The target is the YcgL domain-containing protein D6721_03960, from Gammaproteobacteria.

Target sequence: MVAGAPGWPGDVRGRREAVTEPAEARLQCVVYKGRRHPDVYLYLREGAAFTCVPEGLLRALGPLEAVLHLELHPGRRLAQADVRQVLHQLRTQGYYLQLPPQKTSL

Starting nanobody, numbered sequentially along the chain: QVQLQESGGGLVQPGGSLRLSCAASGSLADIALNGWYRQPPGKQREWVATIVGDTNTNYADSVKGRFAISRDNAKNTVYLQMNDLKPEDTAVYYCNALSEESLSWGQGTQVTVSS

The two are predicted to dock like this:
Amino acid sequence: MVAGAPGWPGDVRGRREAVTEPAEARLQCVVYKGRRHPDVYLYLREGAAFTCVPEGLLRALGPLEAVLHLELHPGRRLAQADVRQVLHQLRTQGYYLQLPPQKTSL
Amino acid sequence: QVQLQESGGGLVQPGGSLRLSCAASGSLADIALNGWYRQPPGKQREWVATIVGDTNTNYADSVKGRFAISRDNAKNTVYLQMNDLKPEDTAVYYCNALSEESLSWGQGTQVTVSS
């Protein structure tokens, strides 16, 4: 695991032992990294099968490696996404795909 | 080695509409994901919309209900329909494509929303 890399899901702030959120707002997921695109992360809802991910997307990512287990809730801050959007996609389709951050050079 | 070519940008009045196109070229037969991004003047490039497969679409909050991403698989072309345009939508719009080989970006097309 490479901690602290740009775009790394574990690079978010605010992940602390939090006060209790409503139980139905919390969602466990596993974050994967594909060998073909090391800057792209696939979040999979815990308990979801990889068959919920379009086969072409799995093929494009290549072999997957689990790199982080996350608990998500509406109060959690994510570096590159609105956590409520991420929760919605994980609940409705079982997965969420995070593309690398915008690259700008001076 | 996917090559992407955006088109359809231009000058439009507030409230107007534009449709952007992103044609993929080269040897890519299987694009897994397409996205649209934009870079407003003096700001960093920001995410706008993504489509995975045929119907899995997601949008930034600032464009939900106004923009629609779609994909024509026979033409390897992705569209961004932009309705109810606002001055804040002024930006260079870029498409990208994720395939087994690469995550590729187009060269961009300018959209200017101005009175």

All structures and outcomes here come from computed predictions of the interface, and none from measurement.

## Trial 1

Val52Thr + Leu98Ala changes two nanobody residues: Val52 in CDR2, which rests on the target's Pro54, and Leu98 in CDR3, which lies against its His37. The variant is predicted to bind much worse than the starting design, and has no reliable pose. Both replacements give up nonpolar surface, so either could be responsible.

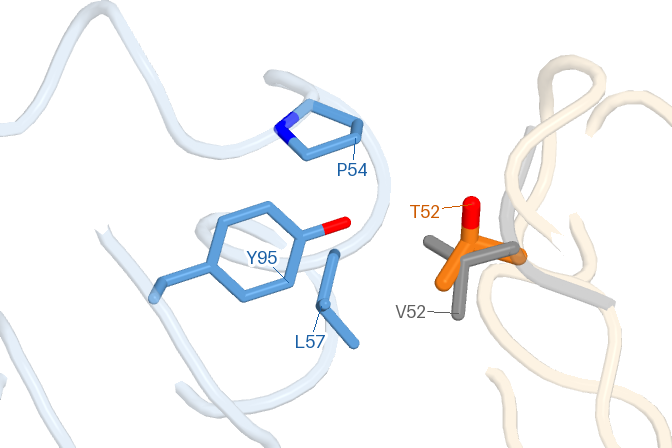
Val52Thr, laid onto the starting pose near target Pro54, Leu57 and Tyr95, with the old side chain gray, the new one orange and target residues blue. The close-ups each come from a single predicted structure, whose polar contacts are dashed; only those that persist from model to model count as bonds in the text.

## Trial 2

In Ala32Asp + Ser102Asn, the CDR1 alanine grazes target Gly56, Leu57 and Ala60, and the CDR3 serine brushes target His37. Predicted binding is much worse, with no dependable placement. A carboxylate probably sits badly against that nonpolar stretch of helix, though the two effects cannot be separated.

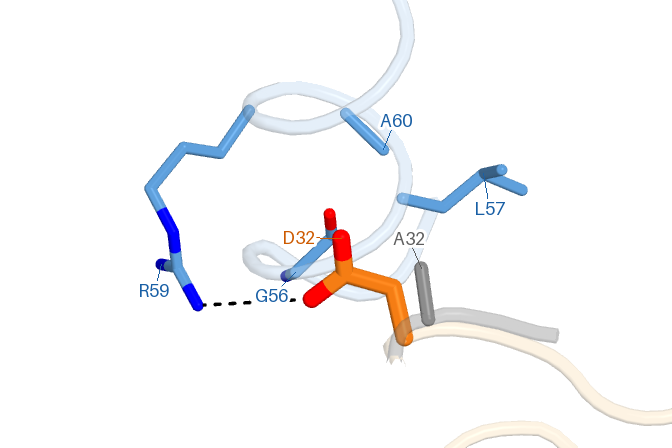
Ala32Asp beside target Gly56, Leu57, Arg59 and Ala60.

## Trial 3

Leu98Lys alone alters the leucine lying against target His37. It is predicted to bind worse, and its position on the target becomes uncertain. Lysine keeps some aliphatic length but trades a branched hydrophobic tip for a charge, which may be costly to bury.

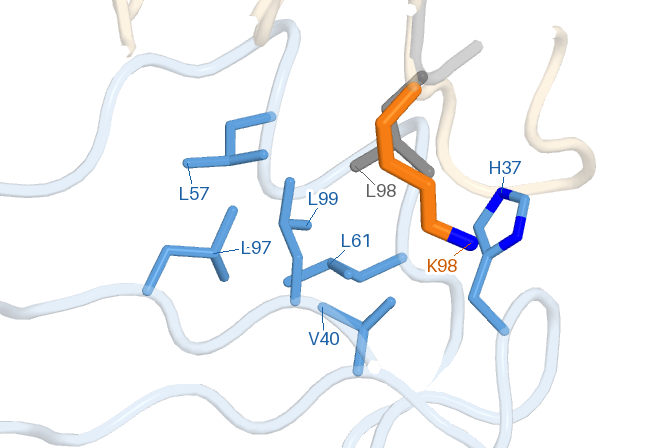
Leu98Lys, laid onto the starting pose near target His37, Val40, Leu57 and Leu97.

## Trial 4

Leu103Pro replaces the CDR3 leucine that leans on target Pro100. This variant is predicted to bind worse, and no trustworthy pose emerges. Proline is nonpolar but has less reach, and it may also constrain the loop awkwardly.

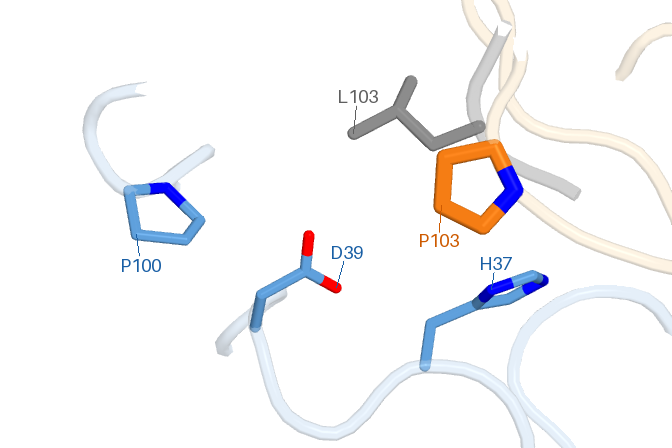
Leu103Pro with target His37, Asp39 and Pro100.

## Trial 5

Leu103Gly removes the same side chain from target Pro100 altogether. The prediction is for much worse binding, without a settled pose. Taken with proline, this suggests that leucine's bulk matters, and glycine may loosen the loop as well.

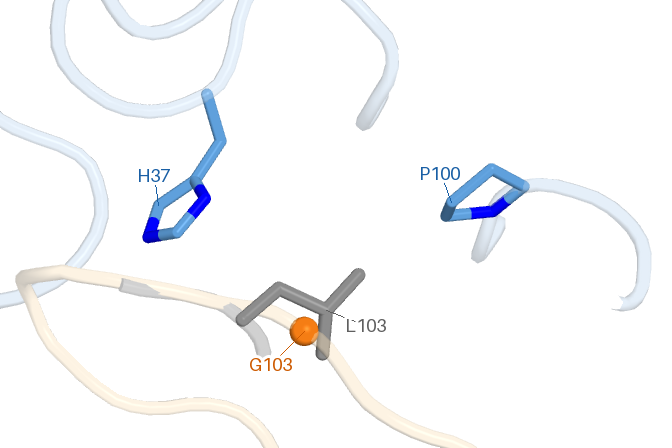
Leu103Gly with target His37 and Pro100.

## Trial 6

Asn56Asp + Ser99Leu changes a CDR2 asparagine just touching target Gln93 and a CDR3 serine whose backbone hydrogen-bonds to target His37. The pair is predicted to bind much worse and cannot be placed reliably. Either the new charge at 56 or the loss of polarity at 99 could be the cause.

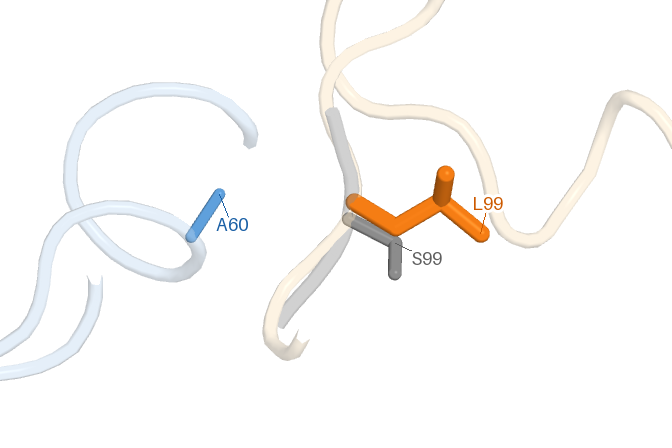
Ser99Leu near target Ala60.

## Trial 7

Val52Leu adds one carbon to the side chain resting on target Pro54. Predicted binding is worse, and the pose is uncertain. Since both residues are hydrophobic, size or branching is the likely problem.

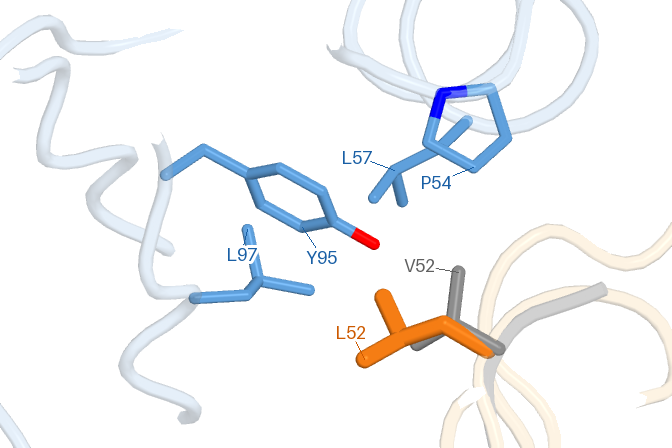
Val52Leu, laid onto the starting pose near target Pro54, Leu57, Tyr95 and Leu97.

## Trial 8

Ser99Asp + Glu101Asp changes two CDR3 residues at target His37: Ser99 makes the backbone hydrogen bond, and Glu101 only skims the histidine. The variant is predicted to bind much better and becomes the working design. Both contacts persist, so they do not explain the gain. Asp99 might steady the loop or suit the nearby target arginines, Arg36 and Arg59, but neither replacement can be credited alone.

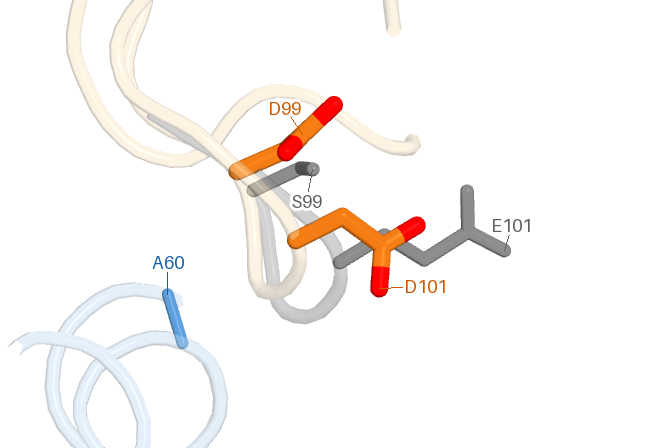
Ser99Asp + Glu101Asp near target Ala60.

## Trial 9

Asp99Ser + Ser102Asn restores serine at the backbone bond to target His37 and changes the serine brushing that same residue. It is predicted to bind worse than the working design. Both contacts survive. The result fits a useful role for Asp99, although Asn102 could also be at fault.

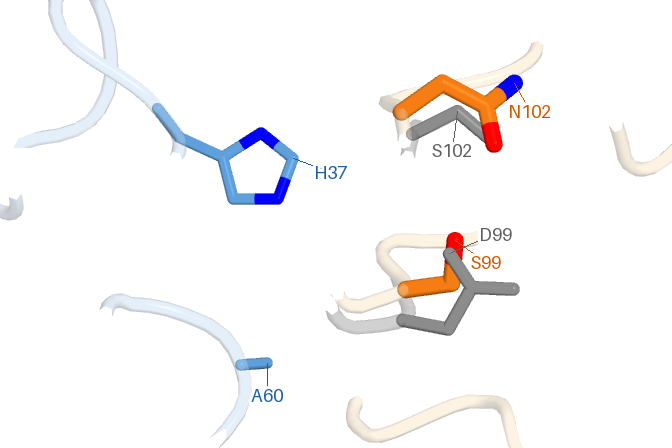
Asp99Ser + Ser102Asn with target His37 and Ala60.

## Trial 10

Thr55Ser removes a methyl group from a CDR2 residue with no lasting target contact. Predicted binding is essentially unchanged, and Thr55 stays. Serine makes no steady contact either, so the methyl seems to matter little.

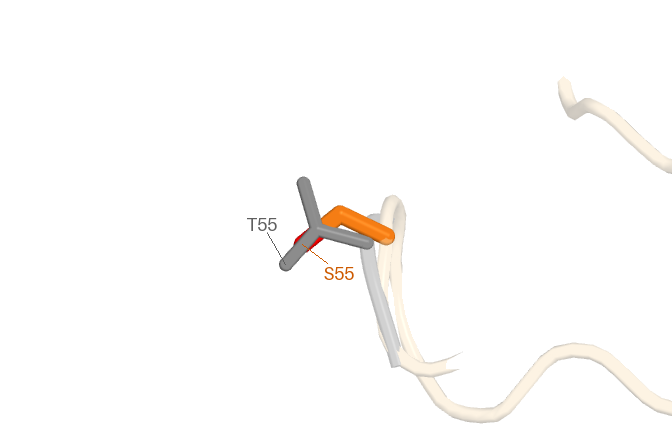
Thr55Ser, with no target residue close enough to draw.

## Trial 11

Leu98Gln puts an amide in place of the leucine against target His37. The variant is predicted to bind much worse, with no credible pose. Glutamine is uncharged and similar in size, so together with lysine it points to a need for hydrophobic character here.

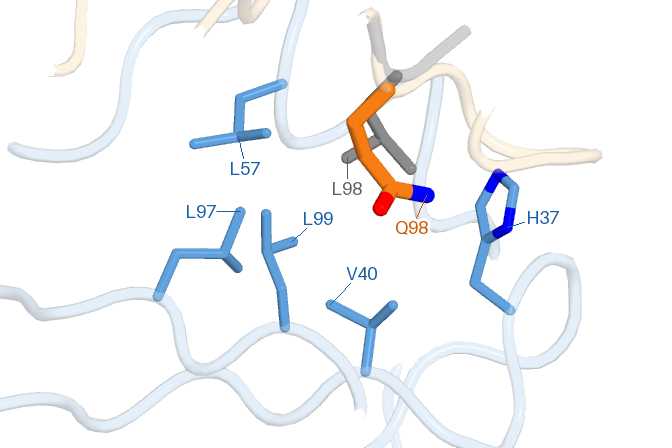
Leu98Gln, laid onto the working design's pose near target His37, Val40, Leu57 and Leu97.

## Trial 12

Asn96Asp changes a residue at the base of CDR3 that lightly touches target Leu99. Much worse binding is predicted, and the pose is no longer reliable. The shape hardly changes, so a charge beside leucine, or the loss of the amide's hydrogen-bond donor, is the probable cost.

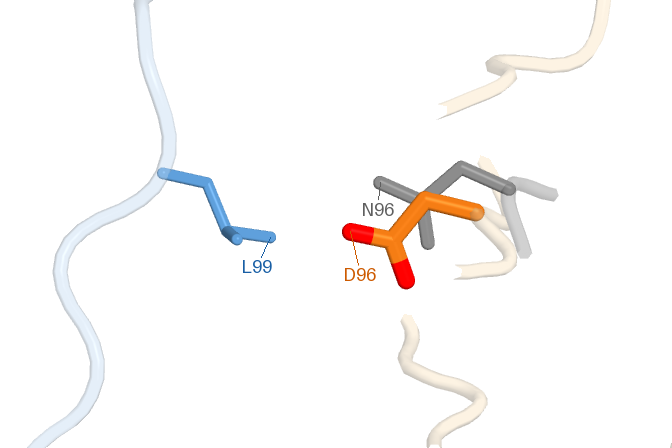
Asn96Asp beside target Leu99.

## Trial 13

Asp101Tyr introduces an aromatic ring where aspartate skims target His37. It is predicted to bind better and is carried forward in the working design. Tyrosine also only skims the histidine, and the binder's Glu100 stops packing against target Arg36. The contacts do not account for the gain, but an acid seems unnecessary at 101.

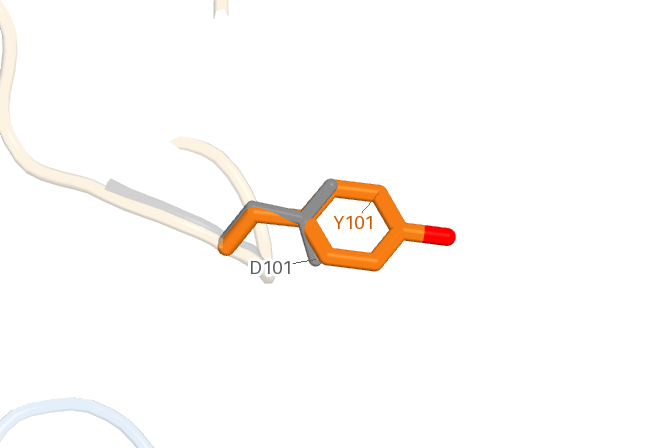
Asp101Tyr, with no target residue close enough to draw.

## Trial 14

Val52Leu + Tyr59Phe changes the valine on target Pro54 and a CDR2 tyrosine grazing target Gln85. This combination is predicted to bind much worse. Leu52 packs against target Pro54 and Leu57, while Phe59 has no steady contact. The binder's Ala32, Trp47 and Asn58 lose their packing on target Leu57, Gln85 and Gln89, respectively. Given trial 7, the larger leucine may be nudging the binder out of position.

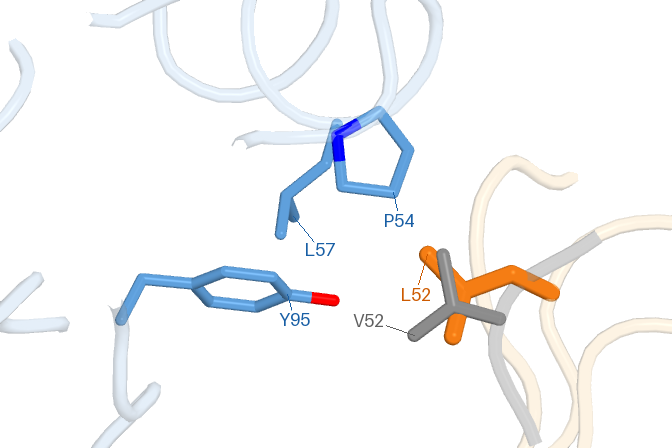
Val52Leu with target Pro54, Leu57 and Tyr95.

## Trial 15

Asn96Phe + Ser102Ile replaces two small polar residues that lightly touch target Leu99 and His37, respectively. Predicted binding is much worse, and no pose can be trusted. The added bulk may crowd the interface or distort CDR3, from either position.

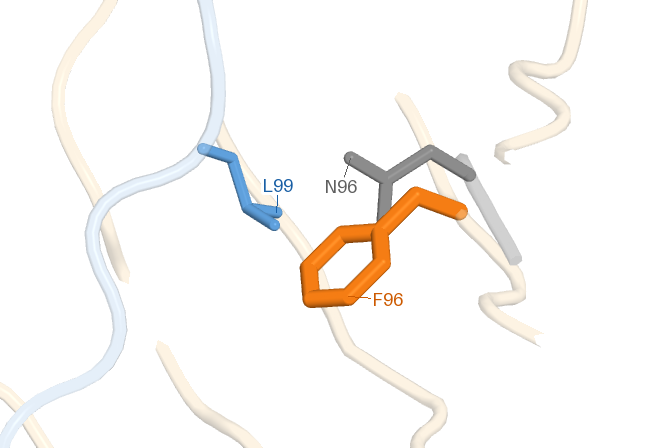
Asn96Phe beside target Leu99.

## Trial 16

Leu33Trp enlarges a CDR1 residue that just reaches target Leu97 and Leu99. The variant is predicted to bind much worse. Trp33 does pack against both, and against target Leu57, while the binder's Tyr37 gains contact with target Leu99. However, the binder's Ala32 shifts from target Leu57 to Gly56, and its Trp47 takes over from Asn58 on target Gln89. The indole seems to gain its contacts by disturbing the surrounding fit.

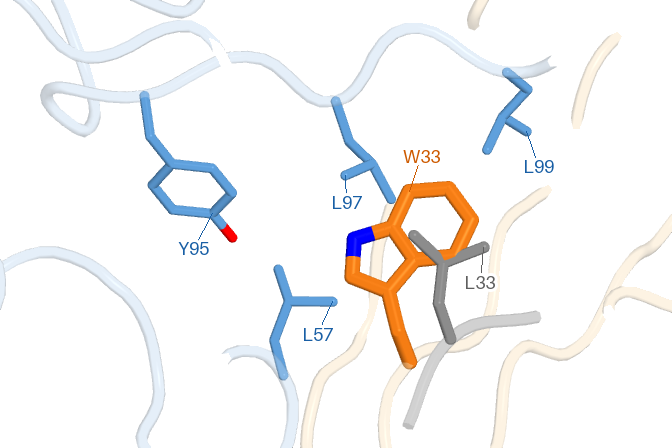
Leu33Trp among target Leu57, Tyr95, Leu97 and Leu99.

## Trial 17

Tyr59Phe alone removes the hydroxyl from the residue grazing target Gln85. It is predicted to bind about as well, and the working design keeps tyrosine. Phenylalanine makes the same light contact. The hydroxyl appears dispensable, which points to Leu52 as the main problem in trial 14.

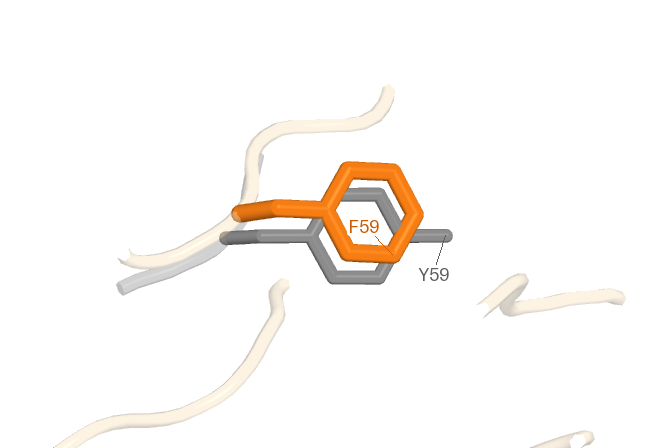
Tyr59Phe, with no target residue close enough to draw.

## Trial 18

Thr57Ile makes a CDR2 residue hydrophobic, at a position with no steady target contact. Better binding is predicted, and this becomes the working design. Ile57 has no steady contact either, but its neighbour Asn56 now packs against target Gln93 and Tyr95. The benefit is probably indirect, through the way CDR2 presents Asn56.

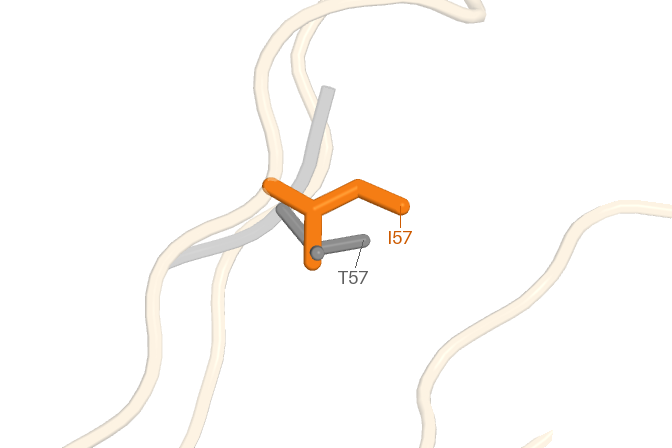
Thr57Ile, with no target residue close enough to draw.

## Trial 19

Asp99Leu changes the side chain of the residue whose backbone bonds to target His37. It is predicted to bind much worse. That bond remains and the binder's Glu100 adds another to the histidine, but its Asn56 loses the packing on target Gln93 and Tyr95. The aspartate side chain therefore seems to matter, perhaps by helping to set the whole binder's position.

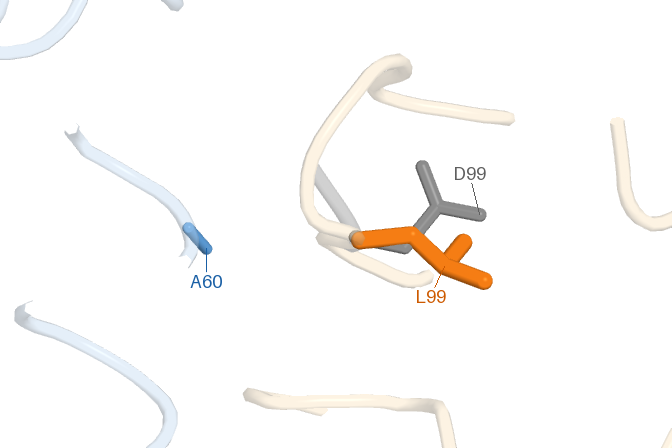
Asp99Leu near target Ala60.

## The final design

The best design is that of trial 18, carrying Thr57Ile + Ser99Asp + Glu101Tyr. It is predicted to bind much better than the start, with a confidently modelled interface.

Final sequence: QVQLQESGGGLVQPGGSLRLSCAASGSLADIALNGWYRQPPGKQREWVATIVGDTNINYADSVKGRFAISRDNAKNTVYLQMNDLKPEDTAVYYCNALDEYSLSWGQGTQVTVSS

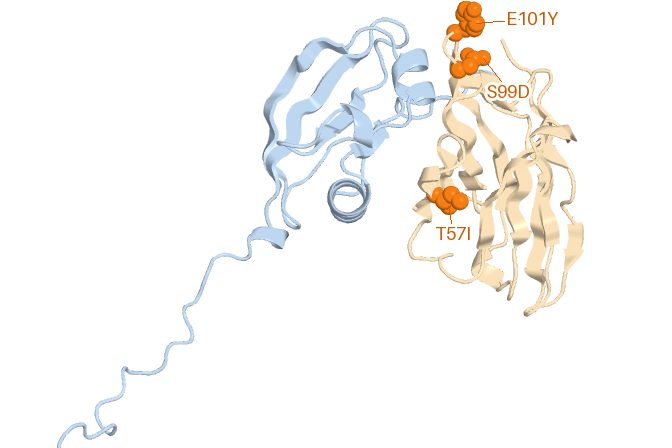
The final complex, with the target pale blue, the binder pale orange and side chains that differ from the start as orange spheres.

The predictions favor a binder whose CDR3 holds the target's His37 through hydrophobic Leu98 and the backbone of Asp99, while Leu103 covers target Leu99 and Pro100. Against the target's helix, they favor compact nonpolar side chains: Val52 on Pro54 and Leu57, and probably Ala32 on Leu57.

The binder's Asn56 and Asn58 supply amides that hydrogen-bond to target Tyr95 and Gln93, respectively. Its Glu100 rests on target Ala60, and the framework contributes Trp47 on target Gln85, with Arg45 and Trp105 on target Gln102. Glu100, Asn58 and these framework residues are never varied, so their requirements remain open. Ile57 and Tyr101 are favored despite little or no direct contact, while serine at 55 and phenylalanine at 59 are tolerated.

In the binder, the predictions argue against extra bulk at 33 or 52, polar or charged residues at 98, aspartate at 96, leucine at 99, and proline or glycine at 103. Here, a larger side chain that makes more contacts of its own can still weaken predicted binding, apparently by unsettling the contacts around it.